Engineer: The target is the polymer-forming cytoskeletal protein from Caenimonas sedimenti: MSRTARSSRPRRSTSLTEETCPQWQVAFDPVAMNVVNRIAAGTIQVGSIRCSGGLVVEGRIEGSVEVVGGPLWLLASGEIQGKVTVEGDAYLMGTIHSAPDGTLSEVYARGVAYLCETLQAKANVTAQALQTFHGMLVYGKLRTFKQMQDEAAQASNAACAKPSAAPVPDAARASAPHQRVPELA

The starting minibinder is: SKEREYQSILMRMAGLFRYARPRLQEIAAAAGEEGEEEAAEEDEELQRGFSRQLRRYERRLRAVYSQ

Backbone model:
């Protein structure tokens, strides 16, 4: 069956419309394109860095990263090990390593996180919206801030909604946590 | 200037990302079997075009400040 014979098939305009709606505003949004900071190839930044204005990473950052007033560009050659916080969009194409203690790094983007084909991340990524591309590798959670909040609320409600059904005789048990004679007395 | 060229390339890359995104999610949303096959083929073409253009921009970006 020829693909060309189906050009009149549904355009799935809903998805394309969502993608194209309001993308032309990106060209007129200087904050979204305001990249004034660069970690050049061959540079290794150790320690916290806070940028006013966007940041492009071609080299390596070992430490926390905070980007305010512009996007983060982690280029395909770029590497980050640590917590990342971006007020704008994040274009993630390079490598995000787990933290030095072996735990996943954390990435927070207040705008859209674009998880590119070349991305290899040992990290949790939380963003206002996530856009994934075929080929990206993420060894962690991908979620929106709303999903993260919903998960936290459900965990809290579950803990509250399951108070001990046994009304433990109050003080005796609490004041002797290492009692060999648990409350049962 | 080199800085202006660098920023111009980044702007074009941003446009590329924003234009290409929805096809990947469209595949998951296409319920019909025929739509799924066509969407998968379209997604493959979009992915190859996106990757090709992105790699071209990345090469240009690297060349701006190369020694």
């Amino acid at each position: 069956m020829s693909r060309t014979a189906r050009s009149s098939r549904p355009r799935r305009s809903t998805s394309l419309t969502e993608e194209t709606c309001p993308q032309w505003q990106v060209a007129f949004d200087p904050v979204a394109m305001n990249v004034v900071n660069r970690i050049a190839a061959g540079t290794i930044q150790v320690g916290s860095i806070r940028c006013s204005g966007g940041l492009v990473v071609e080299g390596r950052i070992e430490g926390s990263v905070e980007v305010v007033g512009g996007p983060l560009w982690l280029l395909a050659s770029g590497e980050i090990q640590g917590k990342v916080t971006v007020e704008g969009d994040a274009y993630l194409m390079g490598t995000i390593h787990s933290a030095p203690d072996g735990t996943l790094s954390e990435v927070y983007a207040r705008g859209v996180a674009y998880l590119c084909e070349t991305l290899q991340a040992k990290a949790n990524v939380t963003a206002q919206a996530l856009q994934t591309f075929h080929g990206m590798l993420v060894y962690g959670k991908l979620r929106t801030f709303k999903q993260m909040q919903d998960e936290a609320a459900q965990a809290s409600n579950a803990a509250c909604a399951k108070p001990s059904a046994a009304p433990v005789p109050d003080a005796a048990r609490a004041s002797a946590p290492h009692q060999r004679v648990p409350e049962l007395a | 200037s080199k800085e202006r060229e660098y920023q111009s390339i980044l702007m074009r890359m941003a446009g590329l990302f924003r234009y290409a995104r929805p096809r990947l999610q469209e595949i998951a949303a296409a319920a019909g079997e025929e739509g799924e096959e066509e969407a998968a083929e379209e997604d493959e073409e979009l992915q190859r075009g996106f990757s090709r253009q992105l790699r071209r921009y990345e090469r240009r970006l690297r060349a701006v400040y190369s020694q």

Analyst: All structures and outcomes here are computed predictions, and none is confirmed by experiment.

Engineer: Binder Met13 rests against target Trp73 and Met93, and binder Arg21 hydrogen-bonds to target Gln131. If the design acquires Met13→Arg and Arg21→His, which direction would binding move?

Analyst: Sharply downward, most likely. The mutant cannot be placed reliably on the target. A charge against that hydrophobic patch may be costly, though either mutation could be responsible.

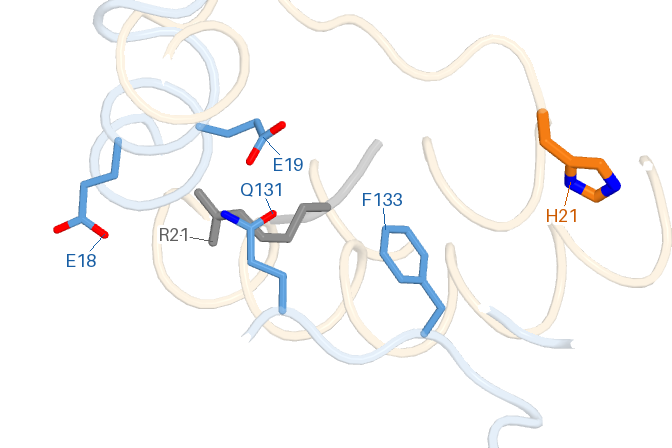
Arg21→His near target Gln131 and Phe133, with the mutant laid onto the earlier pose, the old side chain gray, the new one orange and target residues blue. In every panel, a dashed line is a polar contact in that particular model; the text follows the consensus of the predictions, so the two can differ.

Engineer: Binder Arg18 forms a salt bridge with target Asp89 and a hydrogen bond with Tyr91, while binder Glu45 has no lasting contact. Would you expect Arg18→Tyr and Glu45→Met to loosen the hold?

Analyst: Yes, the predicted hold loosens. The binder shifts, and neither new residue engages the target steadily. Losing the charge pair plausibly matters, despite a new one between binder Glu3 and target Arg38.

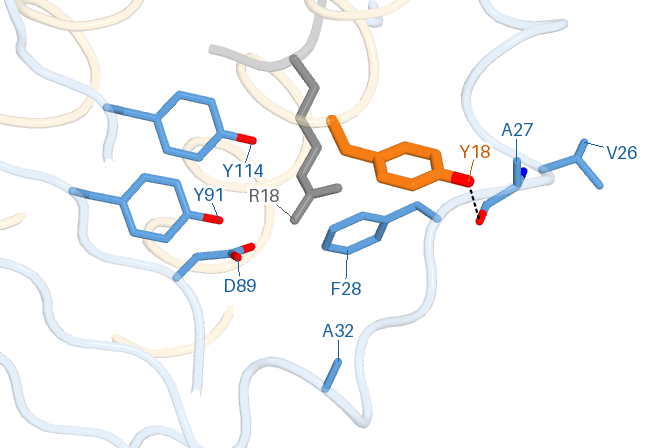
Arg18→Tyr, with target residues including Asp89, Tyr91 and Tyr114.

Engineer: Binder Ala20 and Glu34 only graze target Phe133 and Arg6, respectively. Would it bind better or worse after Ala20→Gly and Glu34→Gln?

Analyst: Neither, predicted binding is similar. Gly20 brushes target Trp24 in a shifted pose, and Gln34 has no stable partner. Binder Arg21 loses its hydrogen bond to target Gln131, suggesting that bond is dispensable.

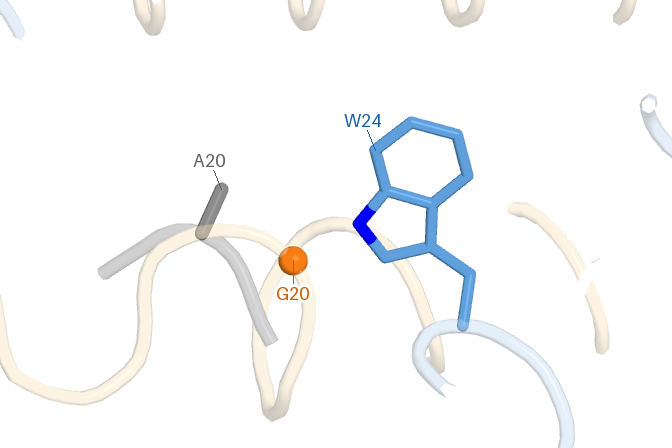
Ala20→Gly beside target Trp24, with the old binder laid onto the new pose.

Engineer: Binder Glu58 lightly touches target Ala76 and Met93, and binder Tyr65 leans on target Arg38. After Glu58→Leu and Tyr65→Phe, does it bind more or less avidly?

Analyst: Apparently neither; modelled binding looks unchanged. Leu58 settles against target Met93, and Phe65 keeps the Arg38 contact, so the ring may suffice without its hydroxyl.

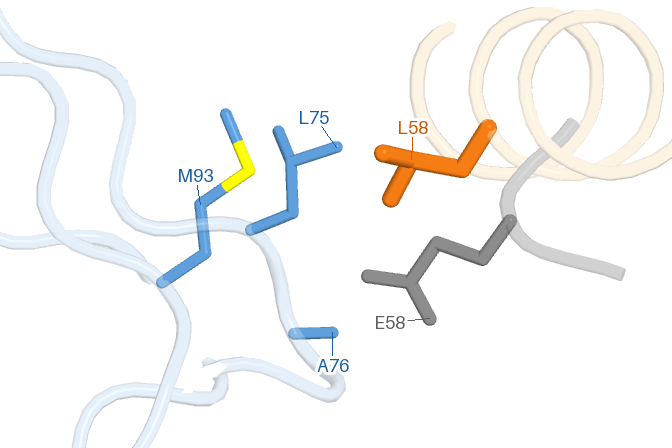
Glu58→Leu, with target Leu75, Ala76 and Met93.

Engineer: In the binder's second helix, Glu36 has no steady contact and Leu54 meets target Met93. Would ordering Glu36→Phe and Leu54→Arg give me a better binder?

Analyst: No, an equivalent one is predicted. The pose moves, with Phe36 unengaged. Arg54 lies against target Met93 and Cys116 and pairs with Glu117. Its long carbon chain may stand in for leucine, but the added salt bridge brings no evident gain.

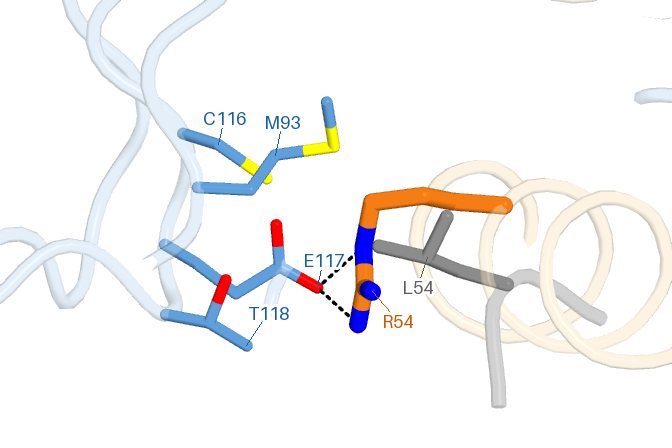
Leu54→Arg, with target Met93, Cys116, Glu117 and Thr118.

Engineer: Binder Phe17 nestles among target Trp73, Tyr91, Met93, Tyr114, Cys116 and Phe133. If the parent sequence acquires Phe17→Val, plus Tyr65→Ser at the contact with target Arg38, which way would binding move?

Analyst: Downward, most likely. In the altered pose, Val17 misses target Trp73 and Met93, while Ser65 trades Arg38 for a hydrogen bond to target Glu58. Both mutations remove rings, so reduced packing is a reasonable explanation.

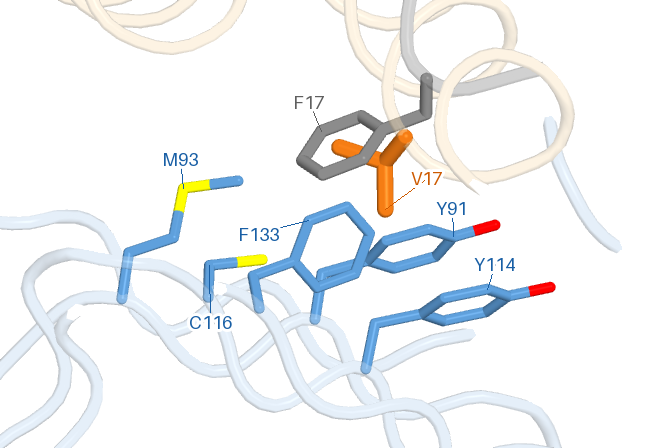
Phe17→Val among target Tyr91, Met93, Tyr114 and Phe133, with the old binder laid onto the new pose.

Engineer: Would you expect Arg18→Pro and Tyr65→Phe to loosen the hold? The arginine engages target Asp89 and Tyr91, and the tyrosine target Arg38.

Analyst: Yes, it is predicted to loosen. The binder shifts, and Phe65 retains its contact while Pro18 keeps none. Proline can also disrupt a helix. Since Phe65 is tolerated alongside Leu58, position 18 is the likelier cause.

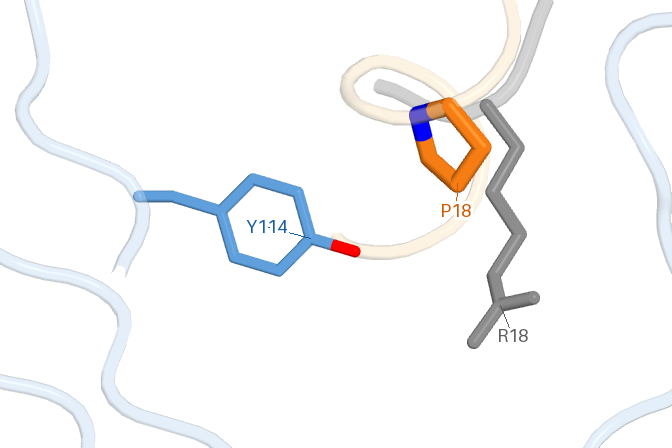
Arg18→Pro near target Tyr114, with the old binder laid onto the new pose.

Engineer: Binder Glu41 has no regular partner, and binder Ser51 hydrogen-bonds to target Glu117. Would it bind better or worse after Glu41→Arg and Ser51→Arg?

Analyst: Far better, by prediction, and this mutant becomes the parent sequence. Arg51 lies along target Glu117 and forms a salt bridge, while Arg41 stays free. As the pose adjusts, binder Arg21 reaches target Val112 and Tyr114, and binder Asp43 hydrogen-bonds to target His134. A long, positive side chain probably suits the acidic Glu117, though the two mutations' effects cannot be separated.

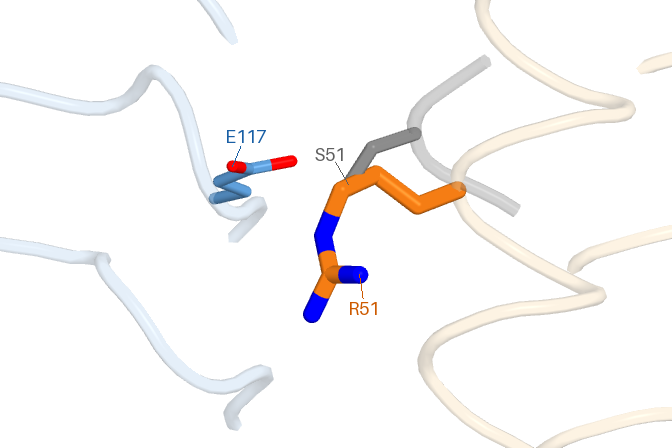
Ser51→Arg beside target Glu117.

Engineer: Binder Gln7 hydrogen-bonds to the backbone of target Val35, and binder Glu34 now lacks a steady contact. After Gln7→Leu and Glu34→Val, does it bind more or less avidly?

Analyst: More avidly, the prediction suggests, so both join the parent sequence. Leu7 only skims target Met33 and Val35, Val34 is unengaged, and binder Arg12 and Tyr57 lose their links to target Glu18. Leucine may suit those nonpolar neighbours, but the contacts do not clearly explain the gain.

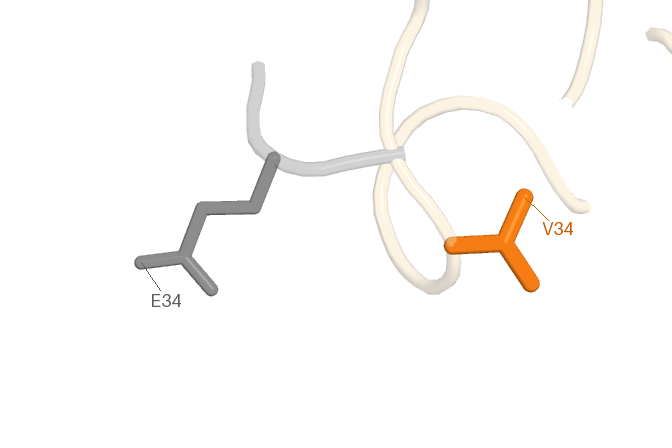
Glu34→Val, with the old binder laid onto the new pose and no target residue close enough to draw.

Engineer: Binder Gly15 just reaches target Val26, and binder Phe17 sits among target Trp73, Tyr91, Tyr114, Cys116 and Phe133. Would ordering Gly15→Phe and Phe17→Trp give me a better binder?

Analyst: No, a far worse one is predicted, with no dependable placement on the target. Either larger side chain could crowd the interface.

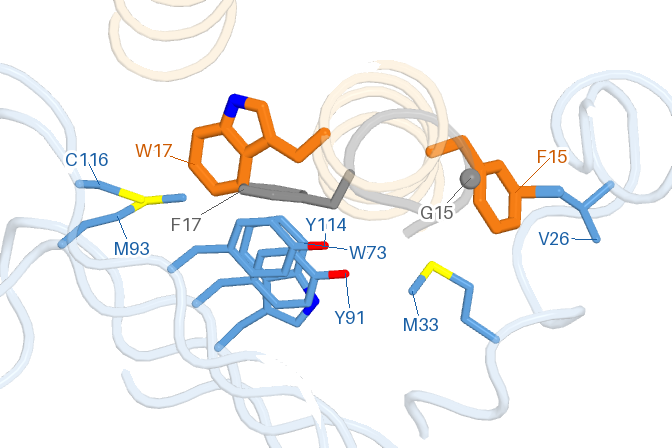
Phe17→Trp and Gly15→Phe, with target residues including Val26, Trp73, Tyr91 and Tyr114.

Engineer: Binder Glu45 now touches target Thr14, and binder Arg51 pairs with target Glu117. If the parent sequence acquires Glu45→His and Arg51→Lys, where would binding move?

Analyst: Probably nowhere; the prediction stays flat. His45 lets go of Thr14, and Lys51 rests against Glu117 without the salt bridge. Length and positive charge may matter more there than that particular bond.

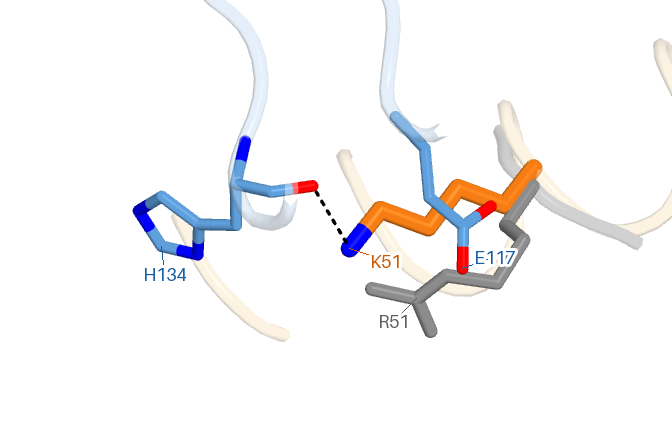
Arg51→Lys, with target Glu117 and His134.

Engineer: Binder Arg12 has no persistent contact, and binder Glu42 lies against target Thr14. Would you expect Arg12→Lys and Glu42→Ser to loosen the hold?

Analyst: No, the computed hold is unchanged. Ser42 loses that contact, while Lys12 meets target Glu18 and binder Tyr19 meets target Cys21. These contacts may be minor, or may offset each other.

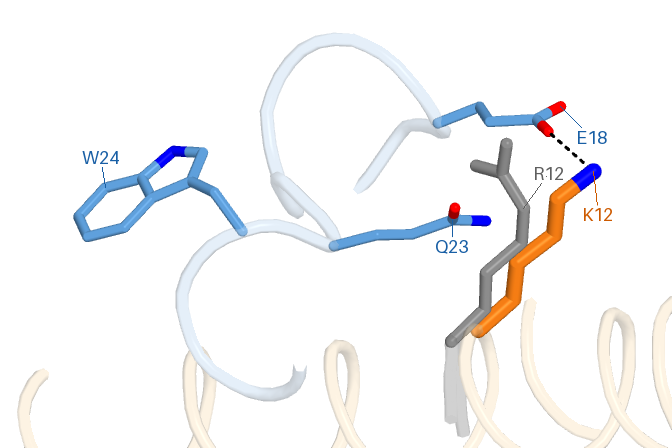
Arg12→Lys, with target Glu18, Gln23 and Trp24.

Engineer: Binder Leu10 presses against target Val35 and Trp73, and binder Phe17 occupies the target's aromatic patch. Would it bind better or worse after Leu10→His and Phe17→His?

Analyst: Far worse, apparently; the prediction finds no convincing bound arrangement. Polar histidines are probably poor substitutes on this hydrophobic surface, though each one's share is unknown.

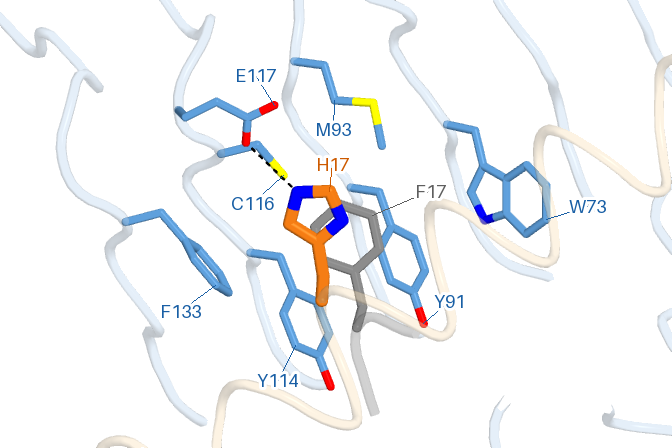
Phe17→His, with target residues including Trp73, Tyr91, Tyr114 and Phe133.

Engineer: Binder Arg23 grazes target Ser13, and binder Arg52 has no stable partner. After Arg23→Gly and Arg52→Phe, does it bind more or less avidly?

Analyst: Much less avidly, as modelled. Neither new residue holds the target. Despite gains elsewhere, binder Arg21 loses target Val112 and Tyr114, and binder Asp43 its bond to target His134. Glycine may destabilize the first helix, though Phe52 or the reduced positive charge could contribute.

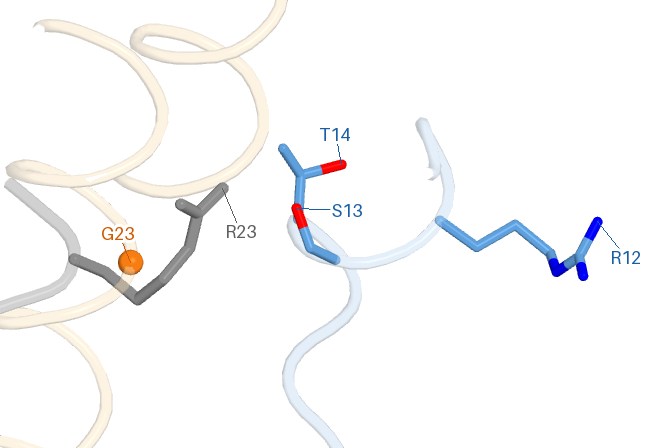
Arg23→Gly, with target Arg12, Ser13 and Thr14.

Engineer: Binder Ile27 brushes target Thr14, and binder Tyr65 still leans on target Arg38. Would ordering Ile27→Gly and Tyr65→Phe give me a better binder?

Analyst: No, a far worse one is expected. Gly27 skims target Arg12 and Phe65 keeps its contact. Some new contacts form, but binder Arg21 and Asp43 suffer the same losses as in the previous mutant. Given the earlier tolerance of Phe65, I suspect glycine weakens the helix, although Gly20 shows no such cost.

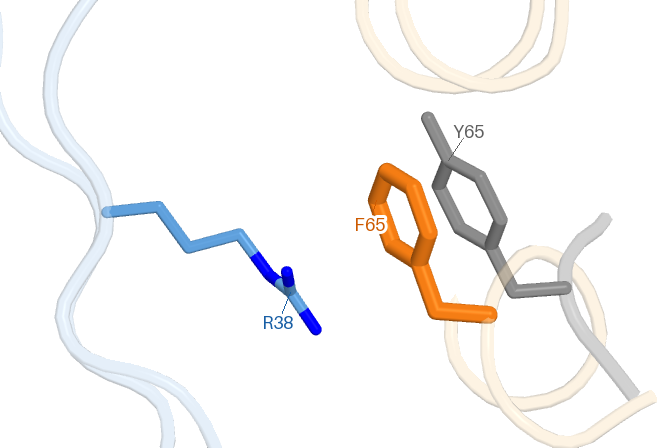
Tyr65→Phe beside target Arg38.

Engineer: Which design comes out best overall?

Analyst: The one carrying Gln7→Leu, Glu34→Val, Glu41→Arg and Ser51→Arg, which has a confidently modelled interface and is predicted to bind far better than the start: SKEREYLSILMRMAGLFRYARPRLQEIAAAAGEVGEEEAAREDEELQRGFRRQLRRYERRLRAVYSQ

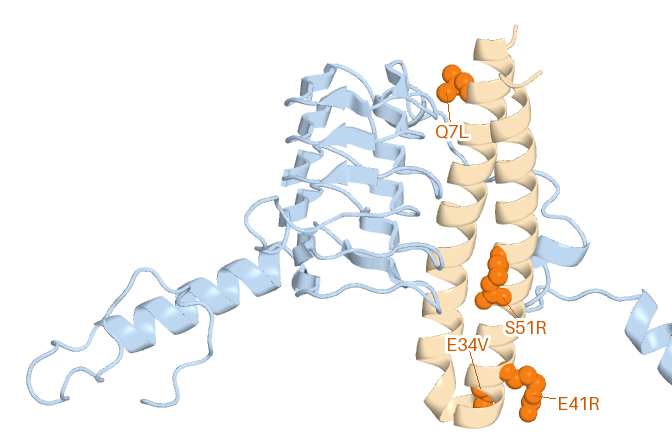
The whole final complex, with the target pale blue, the binder pale orange and side chains that differ from the start as orange spheres.

Engineer: What does this target want from a binder?

Analyst: The predictions favor a hydrophobic face on the first helix, with binder Leu10, Met13, Ala14 and Phe17 around target Trp73. Phe17 also reaches target Tyr91, Tyr114 and Phe133. Alongside, they favor binder Arg18 pairing with target Asp29 and Asp89, and binder Arg21 lying across target Val112 and Tyr114.

On the second helix, they favor arginine or lysine at 51, facing target Glu117. In the end loop, tyrosine or phenylalanine at 65 suits target Arg38.

Because the mutations come in pairs, the warnings remain inferences. The predictions disfavor polar or charged residues on that hydrophobic face, shrinking or enlarging binder Phe17, removing the charge at 18, and glycine at 23 or 27.